# Side-chain edits in a nanobody designed against dihydroneopterin aldolase

A loop proline, met by three binder side chains at once, marked the site of a 122-residue nanobody on 7,8-dihydroneopterin aldolase from Cytophagia. All structures and binding outcomes described here were computed, and none was measured experimentally.

Target sequence: MNKDIVALEGMEFYAFHGFYEEEREKGNHFVVDVALTTSFEKAAETDDLSGTVNYEELHALVKTEMEIPTKLLERVAGRIIEKCFKQFPTVSEVKVSVAKKNPPIDAPIAQSKITMIRTR

Starting binder: QVQLVESGGGLVQPGGSLRLSCAASGFTISDFGMTWVRQAPGKGPEWIADISSAGDIIRDDSTKGRFTISRDNAKNTLYLQMTSLKPEDTALYYCTAGRIGPVGEGPGKYYRGPGTQVTVSS

Predicted starting complex, target first:
Amino acid sequence: MNKDIVALEGMEFYAFHGFYEEEREKGNHFVVDVALTTSFEKAAETDDLSGTVNYEELHALVKTEMEIPTKLLERVAGRIIEKCFKQFPTVSEVKVSVAKKNPPIDAPIAQSKITMIRTR
Amino acid sequence: QVQLVESGGGLVQPGGSLRLSCAASGFTISDFGMTWVRQAPGKGPEWIADISSAGDIIRDDSTKGRFTISRDNAKNTLYLQMTSLKPEDTALYYCTAGRIGPVGEGPGKYYRGPGTQVTVSS
């Protein structure tokens, strides 16, 4: 239907996700980006917050999911996607990226990143 | 001083039920996201269920709906209700708790318990 996008990019967290137990115990810095496809038609016509996605609510949603320790970044990204669809009824597509800074790879790599996109 | 301690495991026949508890001491679980994880011999850890600090449970199909996570912040305890147990559910079950920290201000927290053994066998 509509292809308007609301995004929060560059959300930084120190969190406890990782395949290896030592990784989870030490924690790591993560950067999360979320983009939601929705419609701004109502907000553009009425200048009313009810016609768009509340950035503070989106950040709080992401923060709460990042708090739950996981093995795979895909699991936390999937939880963020599911909650976005539940909390924002007008959203038709969610794109979530989760990046781990300084991944535990013996090479000069700044980050590893997964991106998931889901429509409904 | 700070710890998570699981209990409620043991030997159970196939089809049986168990309720696992994960009691926290030295900190309060109210600000923590929590999980149940199991590890069978020779296998990697498998996430069973998770619950947010706000009490939200994201759908978890790994146990086909046989296991239910819950938390009681007043008792500072996390639970896993297990039903229709099968031999493949035999594993060490442990809980984890996480709270994120703001970058640059103070560390987040991560705790893990030693686990409780569940053995499903005739």
């Amino acid at each position: 239907m509509n292809k308007d996008i609301v995004a929060l990019e560059g959300m930084e967290f120190y969190a406890f996700h990782g395949f290896y137990e030592e990784e989870r115990e030490k924690g790591n810095h993560f950067v999360v980006d979320v983009a939601l496809t929705t419609s701004f038609e109502k907000a553009a016509e009425t200048d009313d917050l009810s016609g768009t996605v509340n950035y503070e609510e989106l950040h709080a949603l992401v923060k709460t999911e990042m708090e739950i320790p996981t093995k795979l970044l895909e699991r936390v990204a999937g939880r963020i996607i599911e909650k976005c669809f539940k909390q924002f009824p007008t959203v038709s597509e969610v794109k979530v990226s989760v990046a781990k800074k300084n991944p535990p790879i013996d090479a000069p790599i700044a980050q590893s990143k997964i991106t998931m996109i889901r429509t409904r | 001083q700070v710890q998570l301690v699981e209990s409620g495991g043991g030997l159970v026949q196939p089809g049986g039920s168990l309720r696992l508890s994960c009691a926290a001491s030295g900190f309060t679980i109210s600000d923590f996201g929590m999980t149940w994880v199991r590890q069978a011999p020779g296998k990697g850890p498998e996430w069973i269920a998770d619950i947010s600090s706000a009490g939200d449970i994201i759908r978890d199909d790994s146990t086909k709906g046989r296991f239910t996570i819950s938390r009681d912040n007043a008792k500072n305890t996390l639970y896993l209700q297990m039903t229709s147990l099968k031999p493949e559910d035999t594993a060490l079950y442990y809980c984890t708790a996480g709270r994120i920290g703001p970058v640059g201000e103070g560390p987040g927290k991560y705790y893990r318990g030693p686990g409780t053994q569940v053995t499903v066998s005739s």

Residues were numbered sequentially along each chain, without an antibody numbering scheme. The proline, target P69, lay against binder T35 and Y110, and its backbone accepted a hydrogen bond from binder W47. Each mutant was made from the baseline, meaning the best design up to that point, and compared with it.

## G98L

Binder G98, in CDR3, grazed target E67 and P69. The G98L mutant was predicted to bind far less strongly than the baseline. It had no reliable pose, which suggested that there was no room for leucine so close to the target loop.

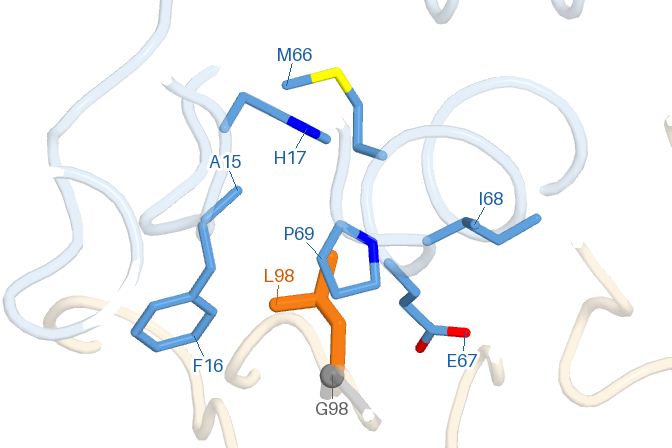
G98L laid onto the earlier pose, with the old residue gray, the new side chain orange and target residues, including F16, E67 and P69, blue. Each close-up shows one of several predicted models, with close polar atoms joined by dashes; the text follows the consensus of the predictions, so the two can differ.

## S52Y/I100Y

Binder S52 (CDR2) lightly touched target T64 and I68, while I100 (CDR3) packed against target F13, A15, K63, M66 and E67. Incorporating S52Y/I100Y sharply reduced predicted affinity. The complex could not be modelled with confidence. Either ring may have crowded the interface.

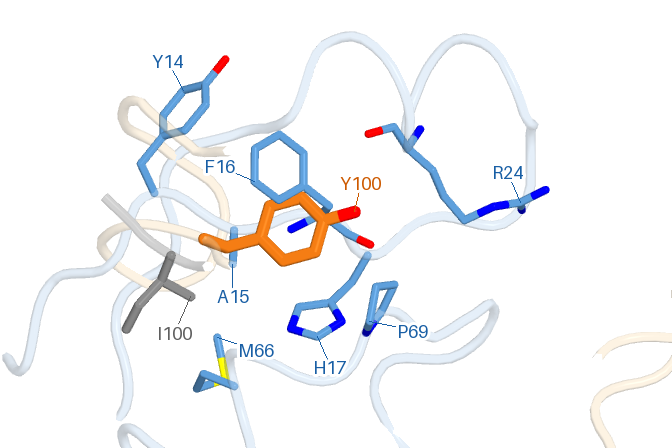
I100Y superimposed on the earlier pose, near target Y14, A15, F16 and M66.

## S52L/G98D

These edits replaced two small binder residues that brushed the target, S52 at T64 and I68, and G98 at E67 and P69. Applied to the baseline, they strongly disfavored modelled binding. No dependable pose emerged. Aspartate may have been crowded like leucine before it, and repelled by target E67 as well, but its effect was not isolated.

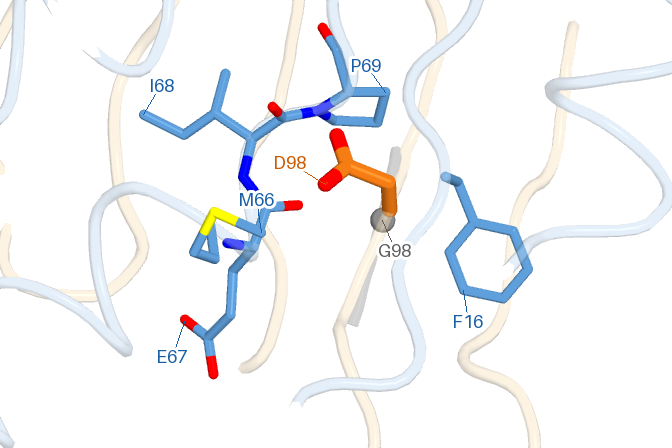
G98D laid onto the earlier pose, beside target E67, I68 and P69.

## I100A/P102V

In CDR3, binder I100 rested on target F13, A15, K63, M66 and E67, whereas P102 had no steady partner. The model suggested that I100A/P102V left affinity far higher than before, and this mutant became the baseline.

A100 retained target M66 and E67, and V102 took over F13 and K63. Binder I58 gained a backbone hydrogen bond to target R75, while binder V103 lost its packing on target E12 and F13. Sharing the nonpolar contacts between two modest side chains, without the constraint of proline, may have seated the loop better. Neither edit could be credited alone.

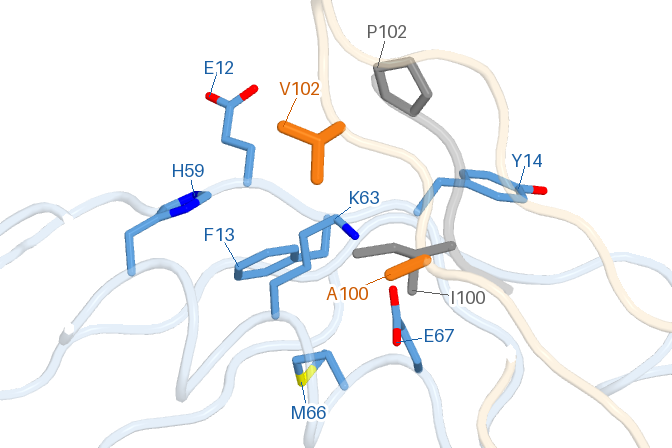
I100A/P102V with target F13, K63, M66 and E67.

## T96I/G98H

Binder T96 and G98 both made glancing contact with target P69, and G98 also with E67. With T96I/G98H, the modelled binder appeared to bind far less tightly. Its placement was uncertain, consistent with limited space at position 98, although T96I may have contributed.

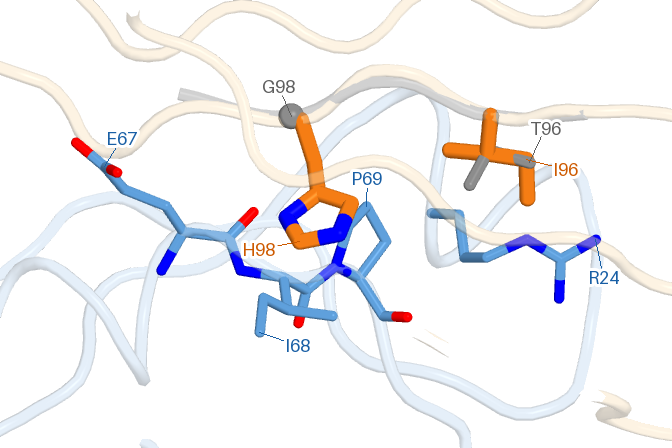
T96I/G98H superimposed on the earlier pose, with target R24, E67, I68 and P69.

## D50E/R99V

Binder D50 (CDR2) lay against target I68 and formed salt bridges with R75 and R79. Binder R99 (CDR3) skimmed target Y14, F16 and E67. In predicted binding, the baseline held a large advantage over D50E/R99V.

E50 kept the same partners and V99 packed against target E67, but the backbone bond from binder I58 to target R75 disappeared. These small contact changes did not readily explain so large a loss.

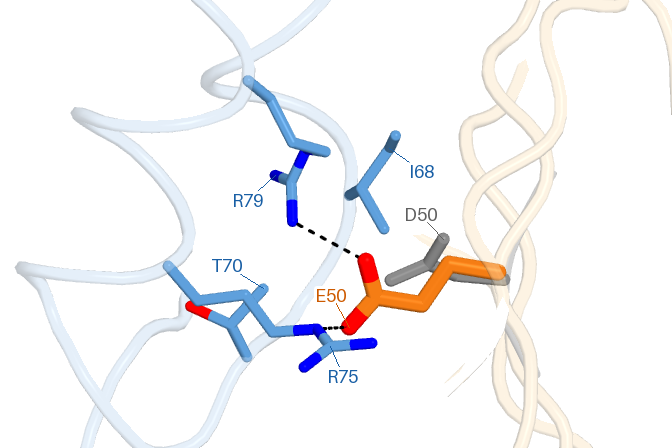
D50E with target I68, T70, R75 and R79.

## A97I

Binder A97, in CDR3, only just reached target P69. The A97I mutant was computed to bind much more weakly than the baseline, and it lacked a trustworthy pose. With so little direct contact, the branched side chain may have disturbed the base of CDR3 itself.

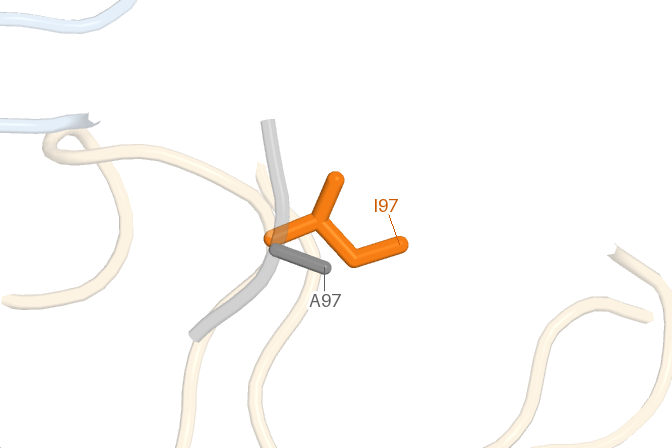
A97I laid onto the earlier pose, with no target residue close enough to be drawn.

## S53Y

Binder S53, in CDR2, was hydrogen-bonded to target E67. Introducing S53Y greatly lowered expected affinity and left the binding geometry unresolved. Tyrosine also carries a hydroxyl, but its ring probably held that group too far out to replace the serine's.

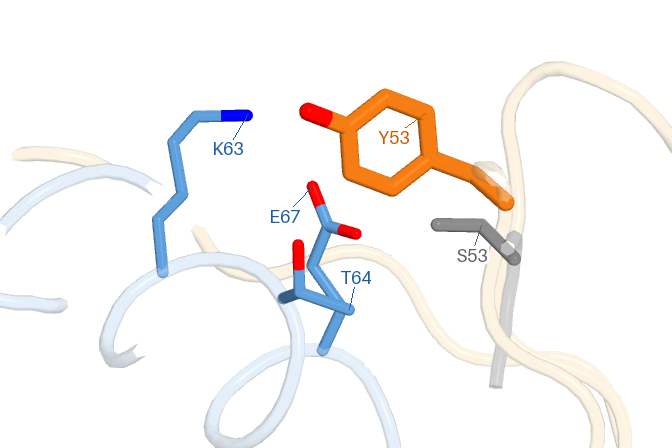
S53Y with target K63, T64 and E67.

## D50N/R59E

Binder D50 paired with target R75 and R79 and touched I68, while binder R59 grazed target R75. Applied to the baseline, D50N/R59E heavily disfavored predicted binding.

N50 still touched I68 but made neither salt bridge, E59 had no steady contact, and binder I58 lost its backbone bond to R75. Removing the charge that faced two arginines was a plausible cause, though R59E was not tested separately.

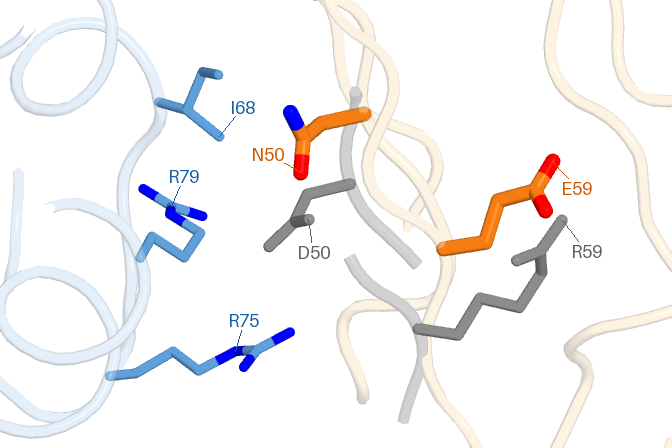
D50N/R59E with target I68, R75 and R79.

## G108F

Binder G108, in CDR3, lay in marginal contact with target Y14 and F16. The model indicated that G108F left affinity far lower than before. Despite the aromatic neighbors, no convincing pose formed, perhaps because the loop needed the small size or backbone freedom of glycine.

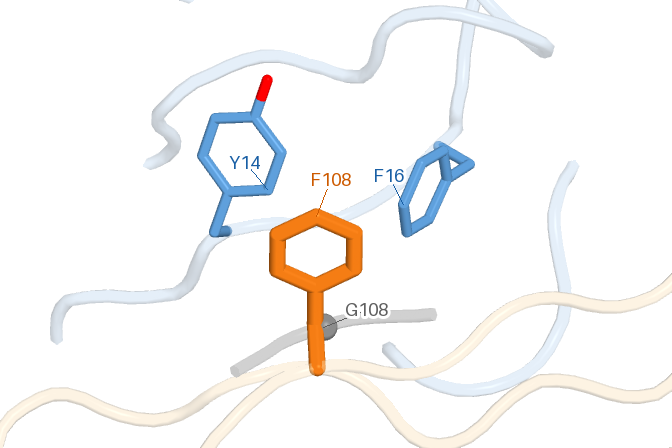
G108F with target Y14 and F16.

## I51R/S52G

Binder I51 and S52 brushed target I68, and S52 also T64. With I51R/S52G, the binder appeared in the prediction to hold the target much less tightly. It could not be placed reliably. Arginine at a typically inward-facing position, or the flexibility of glycine, might have unsettled CDR2.

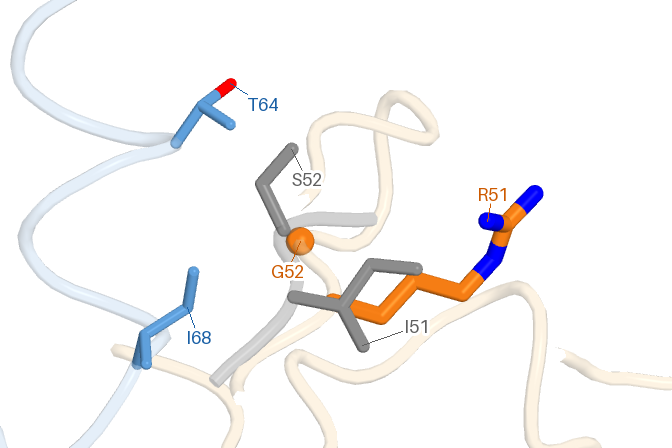
I51R/S52G with target T64 and I68.

## D50Y/S53F

Binder D50 engaged target I68, R75 and R79, and binder S53 bonded to target E67. The computed comparison of D50Y/S53F with the baseline favored the baseline by a wide margin. No well-defined complex resulted, possibly because both edits exchanged a short polar partner for a bulky, uncharged ring.

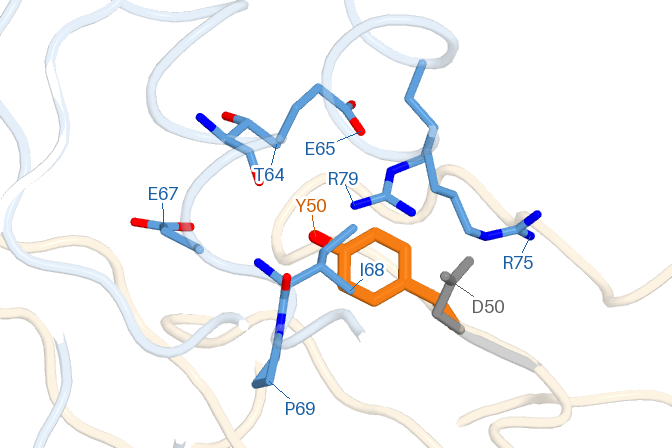
D50Y superimposed on the earlier pose, near target E65, I68, R75 and R79.

## K109M/Y110W

In CDR3, binder K109 skimmed target F16, while Y110 nestled among target F16, R24, E25 and P69. The K109M/Y110W mutant was predicted to bind far less strongly than the baseline. Its contacts could not be assigned confidently. Tryptophan may have fitted the tyrosine's niche poorly, although losing the lysine could also have mattered.

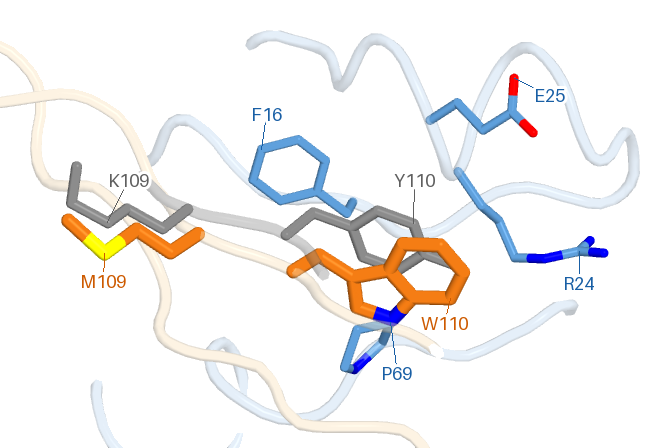
K109M/Y110W with target F16, R24, E25 and P69.

## G98S/G101S

Binder G98 grazed target E67 and P69, and binder G101 shared a backbone-to-backbone hydrogen bond with target Y14. Incorporating G98S/G101S steeply reduced modelled affinity.

S98 bonded to the E67 backbone and packed against P69, S101 kept the Y14 bond, and binder R112 gained a salt bridge to target E25. However, binder D50 lost its bridge to target R79, D56 its packing on target K83, and I58 its bond to target R75. Accommodating the serines may have shifted the binder at the expense of CDR2.

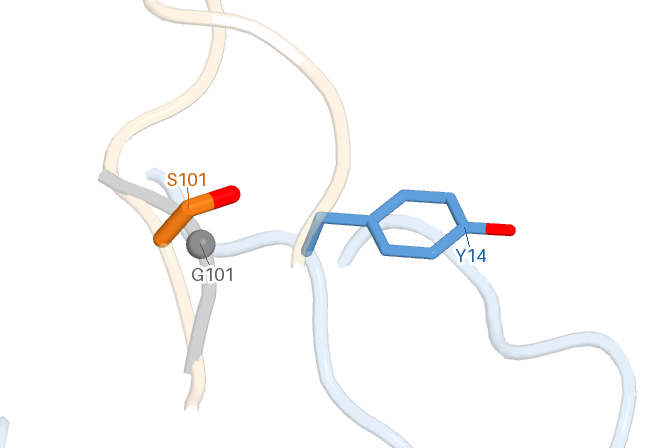
G101S with target Y14.

## I58Y

Binder I58, in CDR2, leaned on target R79 and bonded through its backbone to target R75. Applied to the baseline, I58Y favored predicted binding, and it was carried forward with I100A/P102V.

Y58 packed against target E65, I68 and R79 and formed a hydrogen bond to E65. Tyrosine probably suited this mixed surface by offering a broad ring for packing and a hydroxyl for the carboxylate.

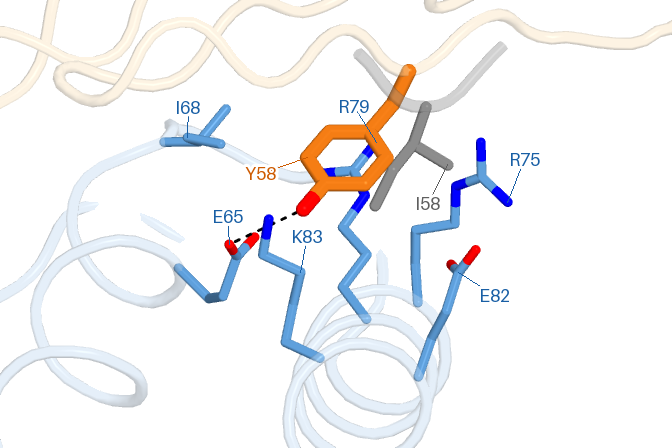
I58Y with target E65, I68, R75 and R79.

## G101N/Y110I

Binder G101 held the backbone of target Y14. Binder Y110 contacted target F16, R24, E25 and P69 and, in this baseline, hydrogen-bonded to E21. The model suggested that G101N/Y110I left affinity much lower than before.

N101 preserved the backbone bond, but I110 retained only F16 and P69. Binder A100 gained contacts with target A15 and K63, and V103 with target E12, while binder T35, S52 and V102 lost their packing on target P69, I68 and K63, respectively. Losing the tyrosine's reach and hydroxyl was a likely contributor, though G101N may also have reshaped the loop.

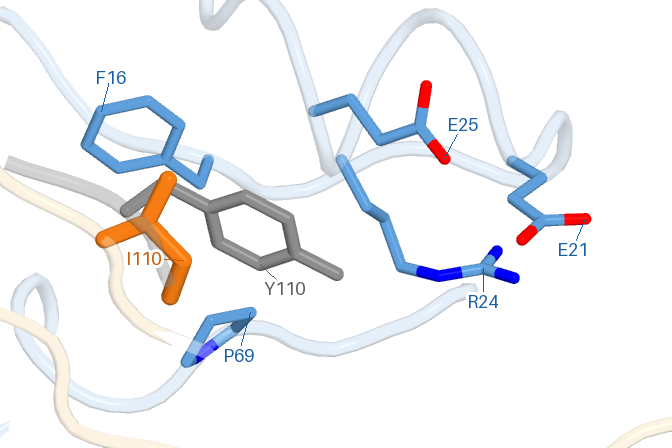
Y110I with target F16, E21, R24, E25 and P69.

## I58Y/I100A/P102V and the preferences of the site

The best design overall carried I58Y/I100A/P102V. It had a confidently modelled interface and was predicted to bind far better than the starting binder.

Final binder: QVQLVESGGGLVQPGGSLRLSCAASGFTISDFGMTWVRQAPGKGPEWIADISSAGDIYRDDSTKGRFTISRDNAKNTLYLQMTSLKPEDTALYYCTAGRAGVVGEGPGKYYRGPGTQVTVSS

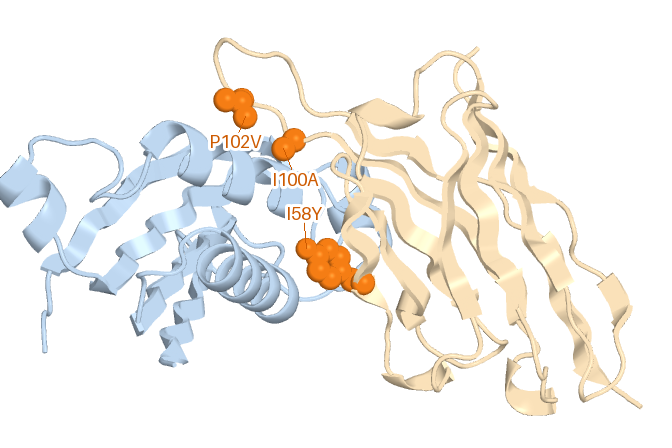
The whole final complex, with the target pale blue, the binder pale orange and the I58Y/I100A/P102V side chains as orange spheres.

The predictions favored a binder that surrounded target P69 with T35, W47 and Y110, the two aromatic residues also reaching target R24. In CDR2, they favored acidic D50 and D56 opposite target R79 and K83, a short hydroxyl at S53 for target E67, and tyrosine at 58 across target E65, I68 and R79. In CDR3, compact nonpolar A100 and V102 together covered target E67, F13 and K63, while the G101 backbone bonded to target Y14. Binder E105 and R112 added salt bridges to target K63 and E21, respectively.

The predictions disfavored bulky replacements at binder S53, A97, G98 and G108, each shown by a single edit. Every mutant that altered binder D50, S52, G101 or Y110 also fared much worse, although always with a second edit present. Overall, they favored keeping the small residues near the target's E67–P69 stretch small, preserving the charge pairs, and adding aromatic bulk at binder position 58.